Side-chain substitutions in a minibinder against a Chitinophaga thioredoxin domain-containing protein

Target sequence: MRRWMFLLMCLPSLLKAQTNTNTNTNTPPYKQYSIISPAPLTLYDGHTFSKNDLPRNKPVIVFLFSVECDHCAHMTEEIIKNIGQFKNATLLMVTPFKLDRMKAWYDEYHIGNYPNIIMAAEPTRQIVYYYDLKNFPGVYIYDKKHKLVADYEGTVKLETLLKHL

Starting binder, 66 residues: DEELFDAAVQLIVLLRMAGPRFMALAQAFANGENPDEKEVRELLKDEPKLMKAYEKYLKAKRRAEQ

Here is the predicted structure of the unmutated complex.
């Protein structure tokens, strides 16, 4: 009664006010708010990019990748090989690694050749927190109104991505 | 309205990431409350990234109120 239950008796009143809001904090932010991450992103040239700079009225595939992840490399290669099937979507590829590491990946895969791919760095890891990402890659699919319609962790077949487009 | 919502979400996320001393403020914004600007600025005075996010939120809020 002294140590544990006395704290519980005081906490229920404070927790009651916080409980109305804590049920929202148990859900990952990307599911709670259903929007594309509002985190500011850094492009190859160092300019800041945000979700508000995305083309309107087009689906968005958010692809969270690690520059050290073999599954991420395989998915990047598969997307590039089939890039013509993504012409009606924006591929937003984001890594929580520093900009120089992102640039090496960008150059290796010739990302500049693909106008529907936007690649960015977010080294503060705000985007990793927003998506509650446990294992790379993370894939988050948004409709043309930019509302969340599907999420995946790990390798995803191209057919699965394309059916949301 | 979309600008205000996005700025609020960004601010809430950053406050939660920054630690326990900001959780009550994060919750106030999540509840749609309007915390006192002077009190918020005092709390964030040594947190330049949080202050920048708060100022972006305030700008979006003023635009939404026009």
């Amino acid at each position: 009664m002294r140590r544990w239950m006395f704290l519980l008796m005081c906490l229920p009143s404070l927790l009651k006010a916080q409980t109305n809001t804590n049920t929202n904090t148990n859900t990952p932010p990307y599911k709670q708010y259903s929007i594309i991450s509002p985190a500011p992103l850094t492009l190859y040239d160092g300019h800041t990019f945000s979700k508000n700079d995305l083309p309107r009225n087009k689906p968005v595939i958010v692809f969270l990748f690690s520059v050290e992840c073999d599954h991420c490399a395989h998915m990047t290669e598969e997307i590039i090989k089939n890039i013509g099937q993504f012409k009606n979507a924006t591929l937003l590829m984001v890594t929580p690694f520093k900009l120089d590491r992102m640039k090496a990946w960008y150059d290796e895969y010739h990302i500049g050749n693909y106008p529907n791919i936007i690649m960015a760095a977010e080294p503060t890891r705000q985007i990793v927190y927003y998506y509650d990402l446990k294992n790379f890659p993370g894939v988050y699919i948004y409709d043309k109104k930019h509302k969340l319609v599907a999420d995946y962790e790990g390798t995803v077949k191209l057919e699965t991505l394309l059916k949301h487009l | 309205d979309e600008e205000l919502f996005d700025a609020a979400v960004q601010l809430i996320v950053l406050l939660r990431m920054a630690g326990p001393r900001f959780m009550a403020l994060a919750q106030a914004f999540a509840n749609g409350e309007n915390p006192d600007e002077k009190e918020v600025r005092e709390l964030l005075k040594d947190e330049p990234k949080l202050m920048k996010a708060y100022e972006k939120y305030l700008k979006a809020k003023r635009r939404a109120e026009q």

The binder meets its target, a thioredoxin domain-containing protein from Chitinophaga, through its first helix. One end of that helix faces the target's positively charged K51 and R56, the middle lies against Y33, I35 and P38, and the other end reaches Q126 and Y129. All structures and outcomes here are computed, and none is measured. Each mutant is compared with the baseline, the best design up to that point. Substituted residues belong to the binder, and their contact partners to the target.

(1) E2L replaces a glutamate that forms salt bridges with K51 and R56. The mutant shows poorer predicted binding. It has no reliable pose, but a hydrophobic side chain may be ill suited to this charged patch.

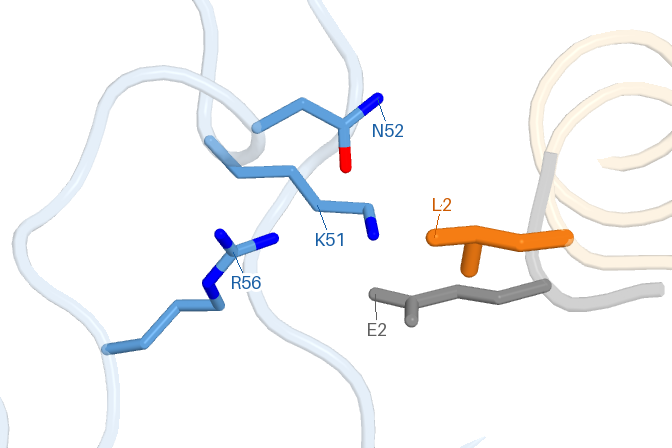
E2L near target K51, N52 and R56, with the old side chain gray, the new one orange and target residues blue. The close-ups each come from a single predicted structure, whose polar contacts are dashed; only those that persist from model to model count as bonds in the text.

(2) F5Y and D6P alter a phenylalanine resting on Y33 and I35 and an aspartate salt-bridged to K51. The computed effect on binding is strongly unfavorable, and no dependable pose emerges. Proline removes the charge and tends to distort helices, making it a plausible cause, though the tyrosine may contribute.

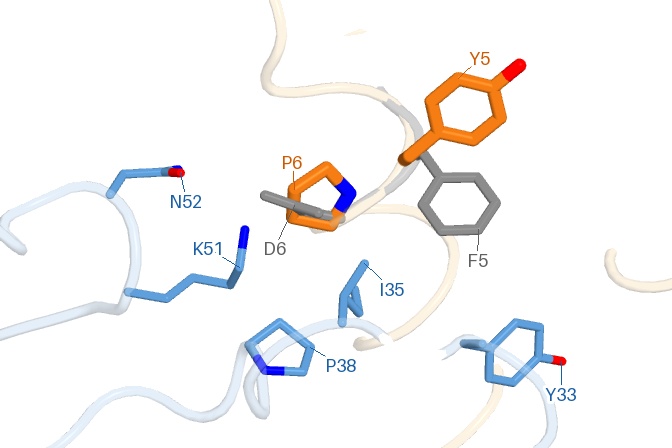
F5Y and D6P, overlaid on the earlier pose, with target Y33, I35, P38, K51 and N52.

(3) M17V shortens a methionine that lies against Q126 and Y129. Introducing it sharply lowers predicted affinity and leaves the binder's placement uncertain. Short, branched valine probably cannot cover the surface that methionine reaches.

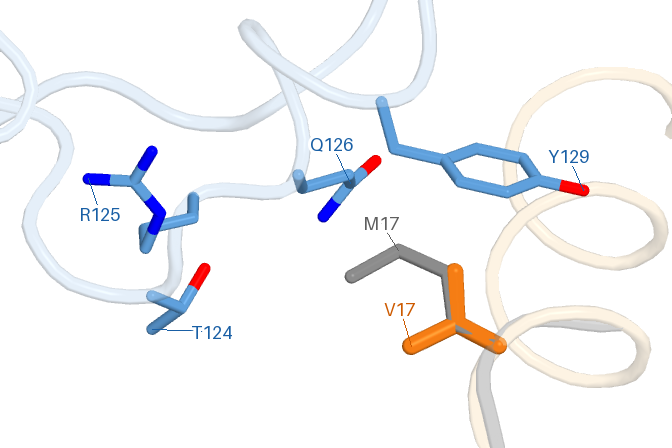
M17V, overlaid on the earlier pose, with target T124, R125, Q126 and Y129.

(4) R16Y exchanges an arginine lying along Y129 for an aromatic residue. The binder is then expected to hold the target far more loosely than the baseline does. With no credible pose, one can only suggest that a rigid ring fits here less well than a flexible, charged chain.

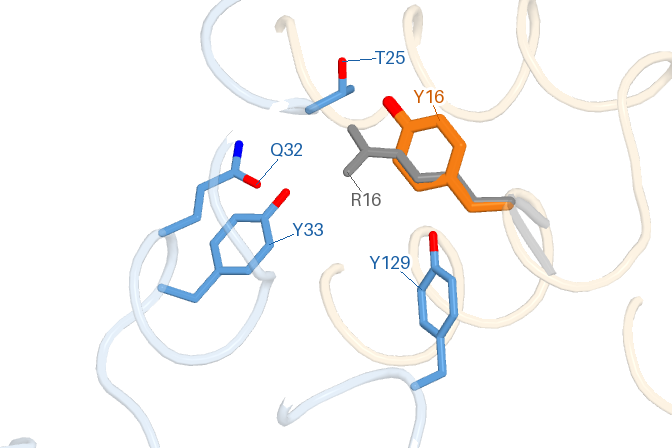
R16Y, overlaid on the earlier pose, with target T25, Q32, Y33 and Y129.

(5) Q10H changes a glutamine touching P38, while Q27V changes a helix 2 residue without lasting target contact. The mutant shows much poorer predicted binding and no settled pose. Histidine may fit badly beside P38, or valine may weaken helix 2; the effects cannot be separated.

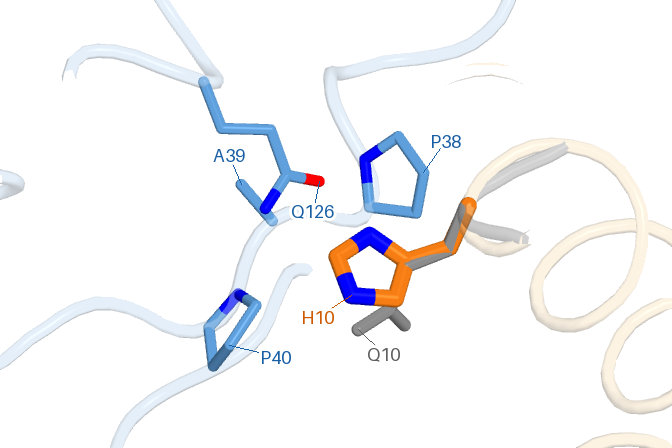
Q10H, overlaid on the earlier pose, with target P38, A39, P40 and Q126.

(6) R16K replaces the arginine on Y129 with another positive residue. The predicted effect on binding is favorable. In a shifted pose, lysine keeps the Y129 contact and donates a hydrogen bond to the backbone of N24, perhaps because its smaller tip is easier to place. R16K enters the baseline.

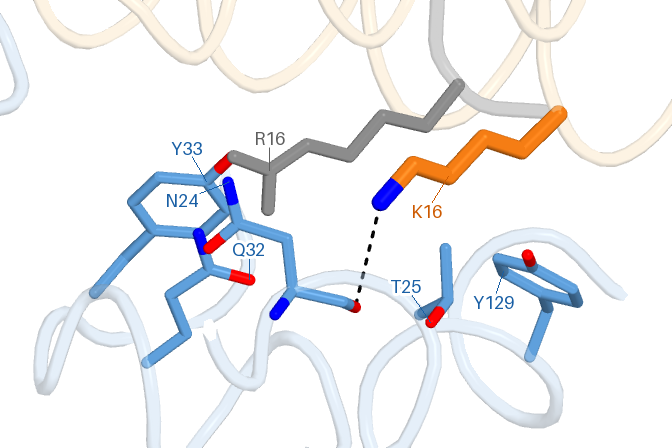
R16K with target N24, T25, Q32, Y33 and Y129.

(7) M17S removes the methionine against Q126 and Y129, and F29E alters a helix 2 residue with no persistent target contact. Together they greatly lower predicted affinity, and the pose is unresolved. Serine offers little packing surface, while glutamate could disturb the binder's own fold, so either may be responsible.

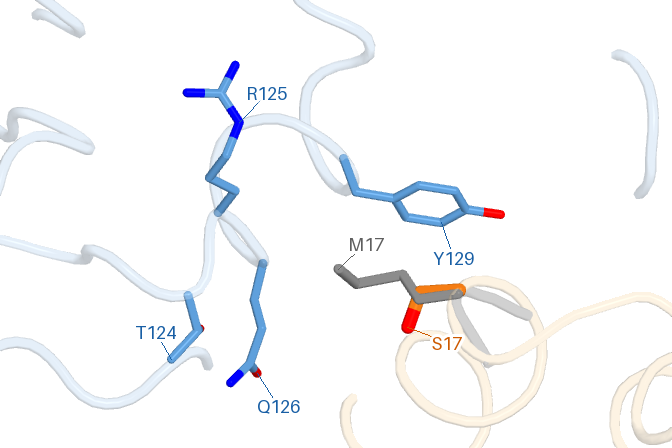
M17S, overlaid on the earlier pose, with target T124, R125, Q126 and Y129.

(8) D6M replaces the aspartate that both touches K51 and pairs with its charge. The modelled binder holds on far more loosely than the baseline and finds no reliable pose. Since methionine suits helices well, the lost charge is the likelier explanation, and one that also applies to D6P.

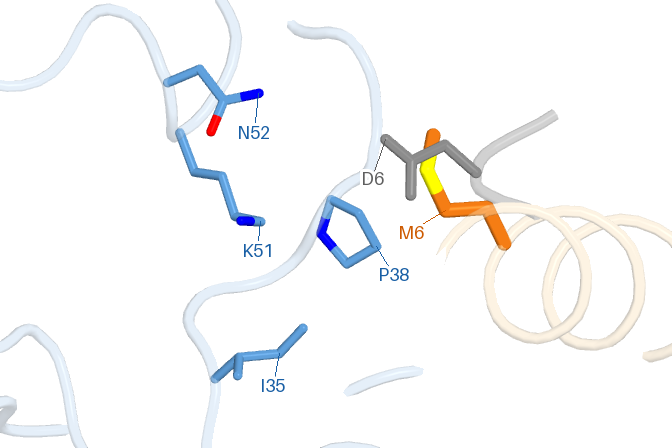
D6M with target I35, P38, K51 and N52.

(9) M17Q puts a polar side chain of similar length in place of the methionine on Q126 and Y129. Predicted binding is much poorer, with no trustworthy pose. Taken with valine and serine, this suggests that the position needs hydrophobic character as well as reach.

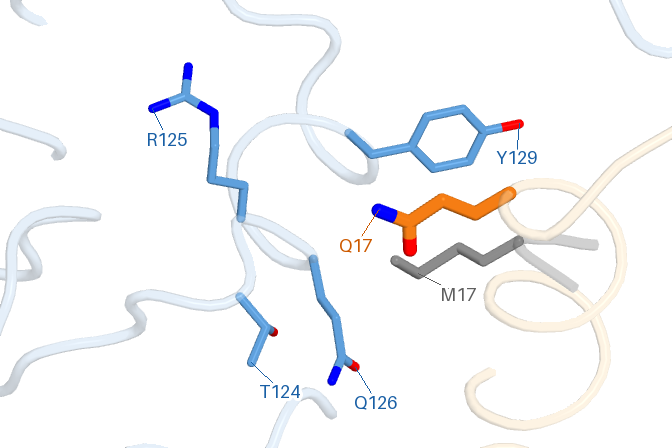
M17Q with target T124, R125, Q126 and Y129.

(10) F5L reduces the side chain on Y33 and I35, and V13I enlarges one on Y129. The computed effect on binding is favorable. The pose shifts, L5 retains only I35, and I13 reaches P29 and Y130 as well as Y129. Fuller packing against these rings is a plausible reason, although neither substitution is tested alone. Both join the baseline.

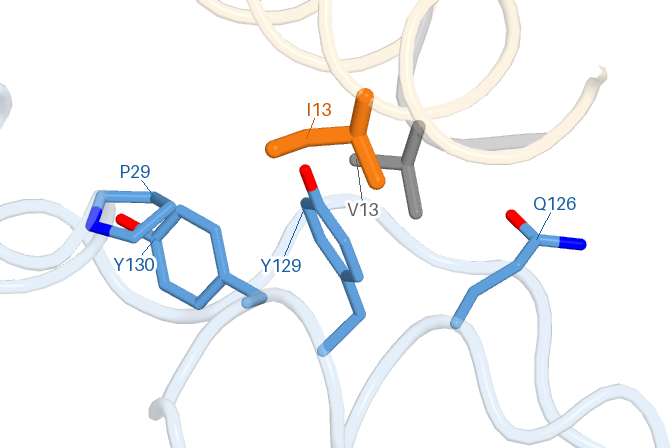
V13I with target P29, Q126, Y129 and Y130.

(11) L5R and K16Y replace the leucine on I35 and the lysine on Y129. Introducing them lowers predicted affinity. Both contacts survive in a shifted pose, but R5 brings a positive charge close to K51. Repulsion there may add to the cost of tyrosine at position 16.

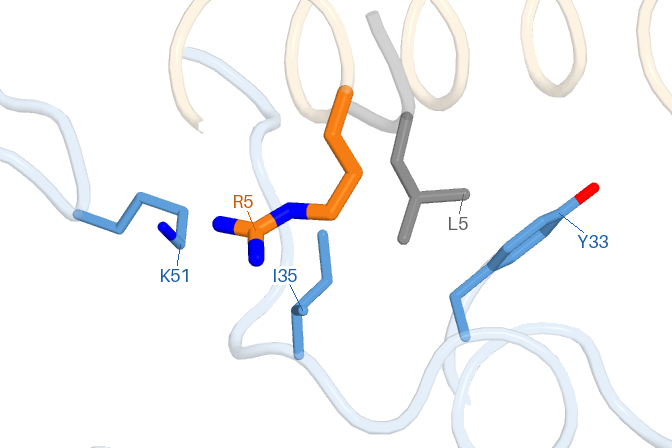
L5R with target Y33, I35 and K51.

(12) A30E changes a helix 2 alanine that only grazes T19 and Y33, and K49V changes a helix 4 lysine without sustained target contact. The binder is now predicted to hold on more tightly than the baseline. The pose shifts and E30 hydrogen-bonds to Q32 and Y33, while V49 makes no steady contact. The new bonds are the likelier source of the gain, though V49 could act indirectly. Both substitutions are carried forward.

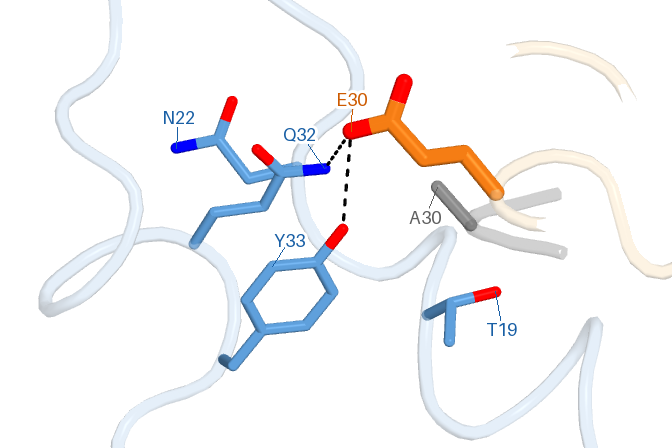
A30E with target T19, N22, Q32 and Y33.

(13) M17V and E30Y alter the methionine on Q126 and Y129 and the glutamate bonded to Q32 and Y33. The mutant shows much poorer predicted binding and cannot be placed with confidence. M17V was costly alone, so this says little about tyrosine at position 30.

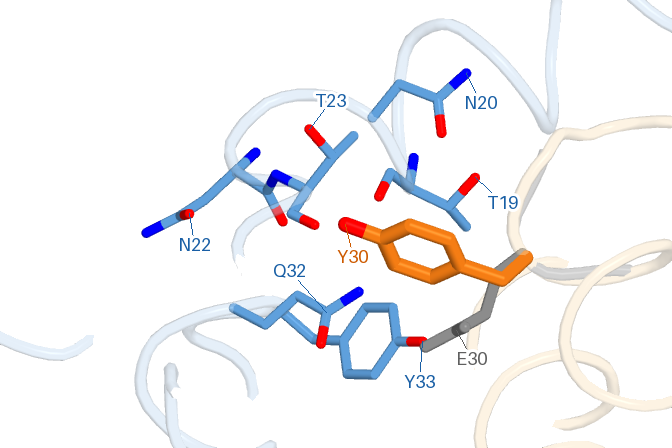
E30Y, overlaid on the earlier pose, with target T19, N20, N22, T23, Q32 and Y33.

(14) E2N substitutes a neutral amide for the glutamate paired with K51 and R56. The predicted effect on binding is about neutral. The pose shifts and N2 has no lasting contact, so these salt bridges appear dispensable in this baseline. Polarity may explain why asparagine is tolerated where leucine was not, although the baseline has also changed. E2 is retained.

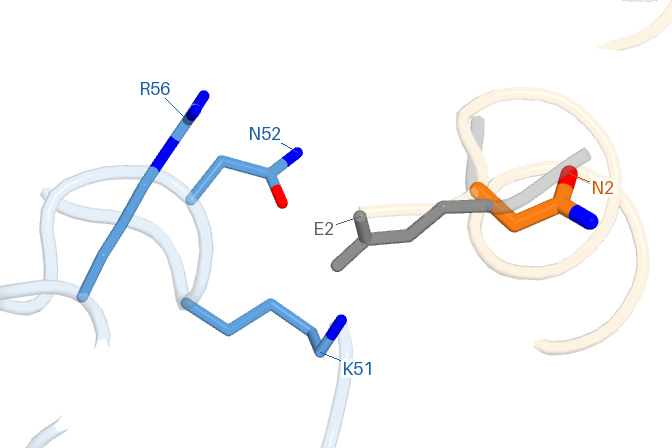
E2N with target K51, N52 and R56.

(15) I13W enlarges the residue against P29, Y129 and Y130, and E30D shortens the one bonded to Q32 and Y33. The pair sharply lowers predicted affinity, leaving no convincing pose. Tryptophan may be too bulky, aspartate may fall short of its partners, or both.

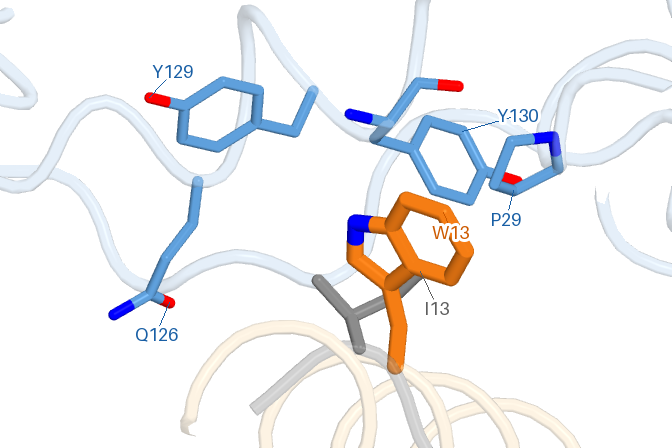
I13W with target P29, Q126, Y129 and Y130.

(16) D1G changes the first residue, which has no regular target contact, and K16Y replaces the lysine on Y129. The binder is expected to hold on more loosely than the baseline. In the shifted pose G1 remains unengaged, Y16 still touches Y129, and D6 gains contact with P38. These contacts do not explain the loss, but every mutant carrying Y16 has fared worse.

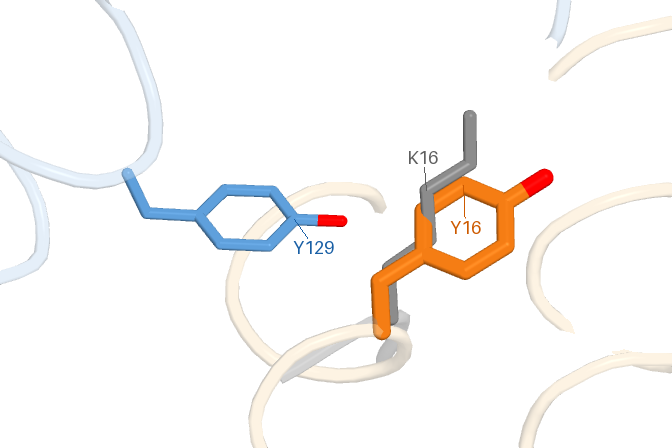
K16Y with target Y129.

(17) L5H and M17V replace the leucine on I35 and the methionine on Q126 and Y129. Predicted binding is much poorer, and the pose is undetermined. The more polar histidine may suit I35 badly, but M17V could account for the result by itself.

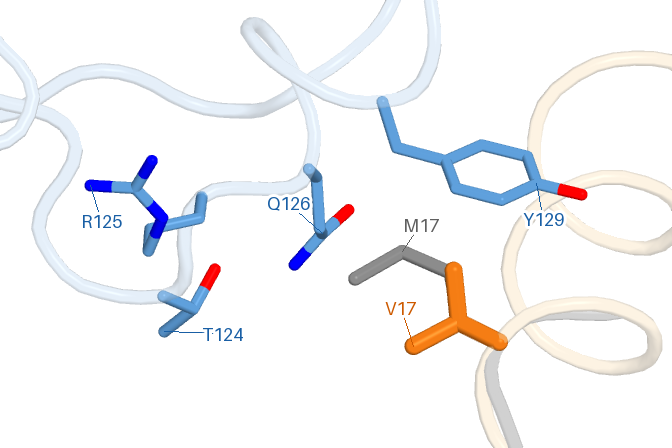
M17V, overlaid on the earlier pose, with target T124, R125, Q126 and Y129.

(18) M17V, at the Q126 and Y129 contact, is combined with E65Y, at a helix 4 position with no stable target contact. The computed effect on binding is unfavorable. The pose shifts, Y65 stays unengaged, and V17 touches Y129 but not Q126, consistent with valine having too little reach.

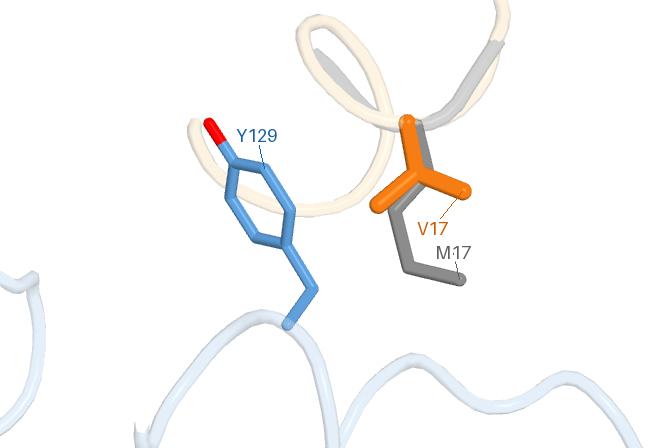
M17V with target Y129, the earlier binder overlaid on the new pose.

The best design overall is mutant 12, which carries F5L, V13I, R16K, A30E and K49V. Its predicted binding is far better than that of the starting binder, and its interface is modelled with confidence.

Final binder: DEELLDAAVQLIILLKMAGPRFMALAQAFENGENPDEKEVRELLKDEPVLMKAYEKYLKAKRRAEQ

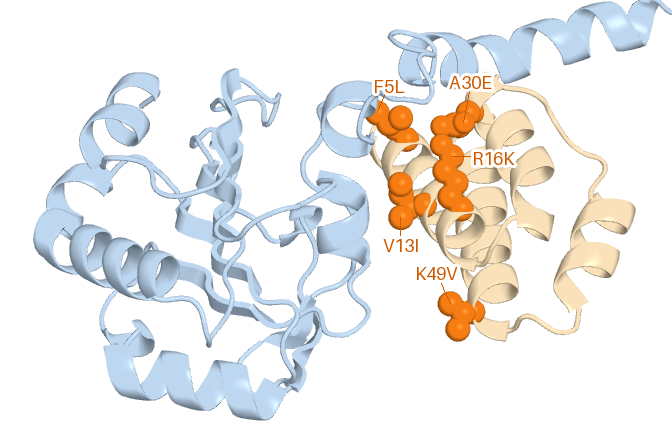
The final complex, with the target pale blue, the binder pale orange and side chains that differ from the start as orange spheres.

The predictions favor a largely hydrophobic face on binder helix 1, with L5 on I35, V9 against Y33, I35, P38 and Y130, I13 against P29, Y129 and Y130, and L14 on Q126. Position 17 appears to need a long, nonpolar side chain spanning Q126 and Y129, since no replacement for methionine matches it. The support for L5 and I13 is shared, and V9 and L14 are never varied.

Around this face, the predictions favor aspartate at position 6 to pair with K51, and lysine at position 16 along Y129, although its hydrogen bond to N24 does not persist in the final design. Q10 touches P38 and hydrogen-bonds to Q126, and E30 adds bonds from helix 2 to Q32 and Y33. Position 2 can apparently give up its charge if it stays polar. The predictions argue against leucine at 2, loss of the acid at 6, tyrosine at 16, and short or polar residues at 17. On the weaker evidence of paired substitutions, they also discourage a positive charge at 5, near the target's K51, and a very bulky residue at 13.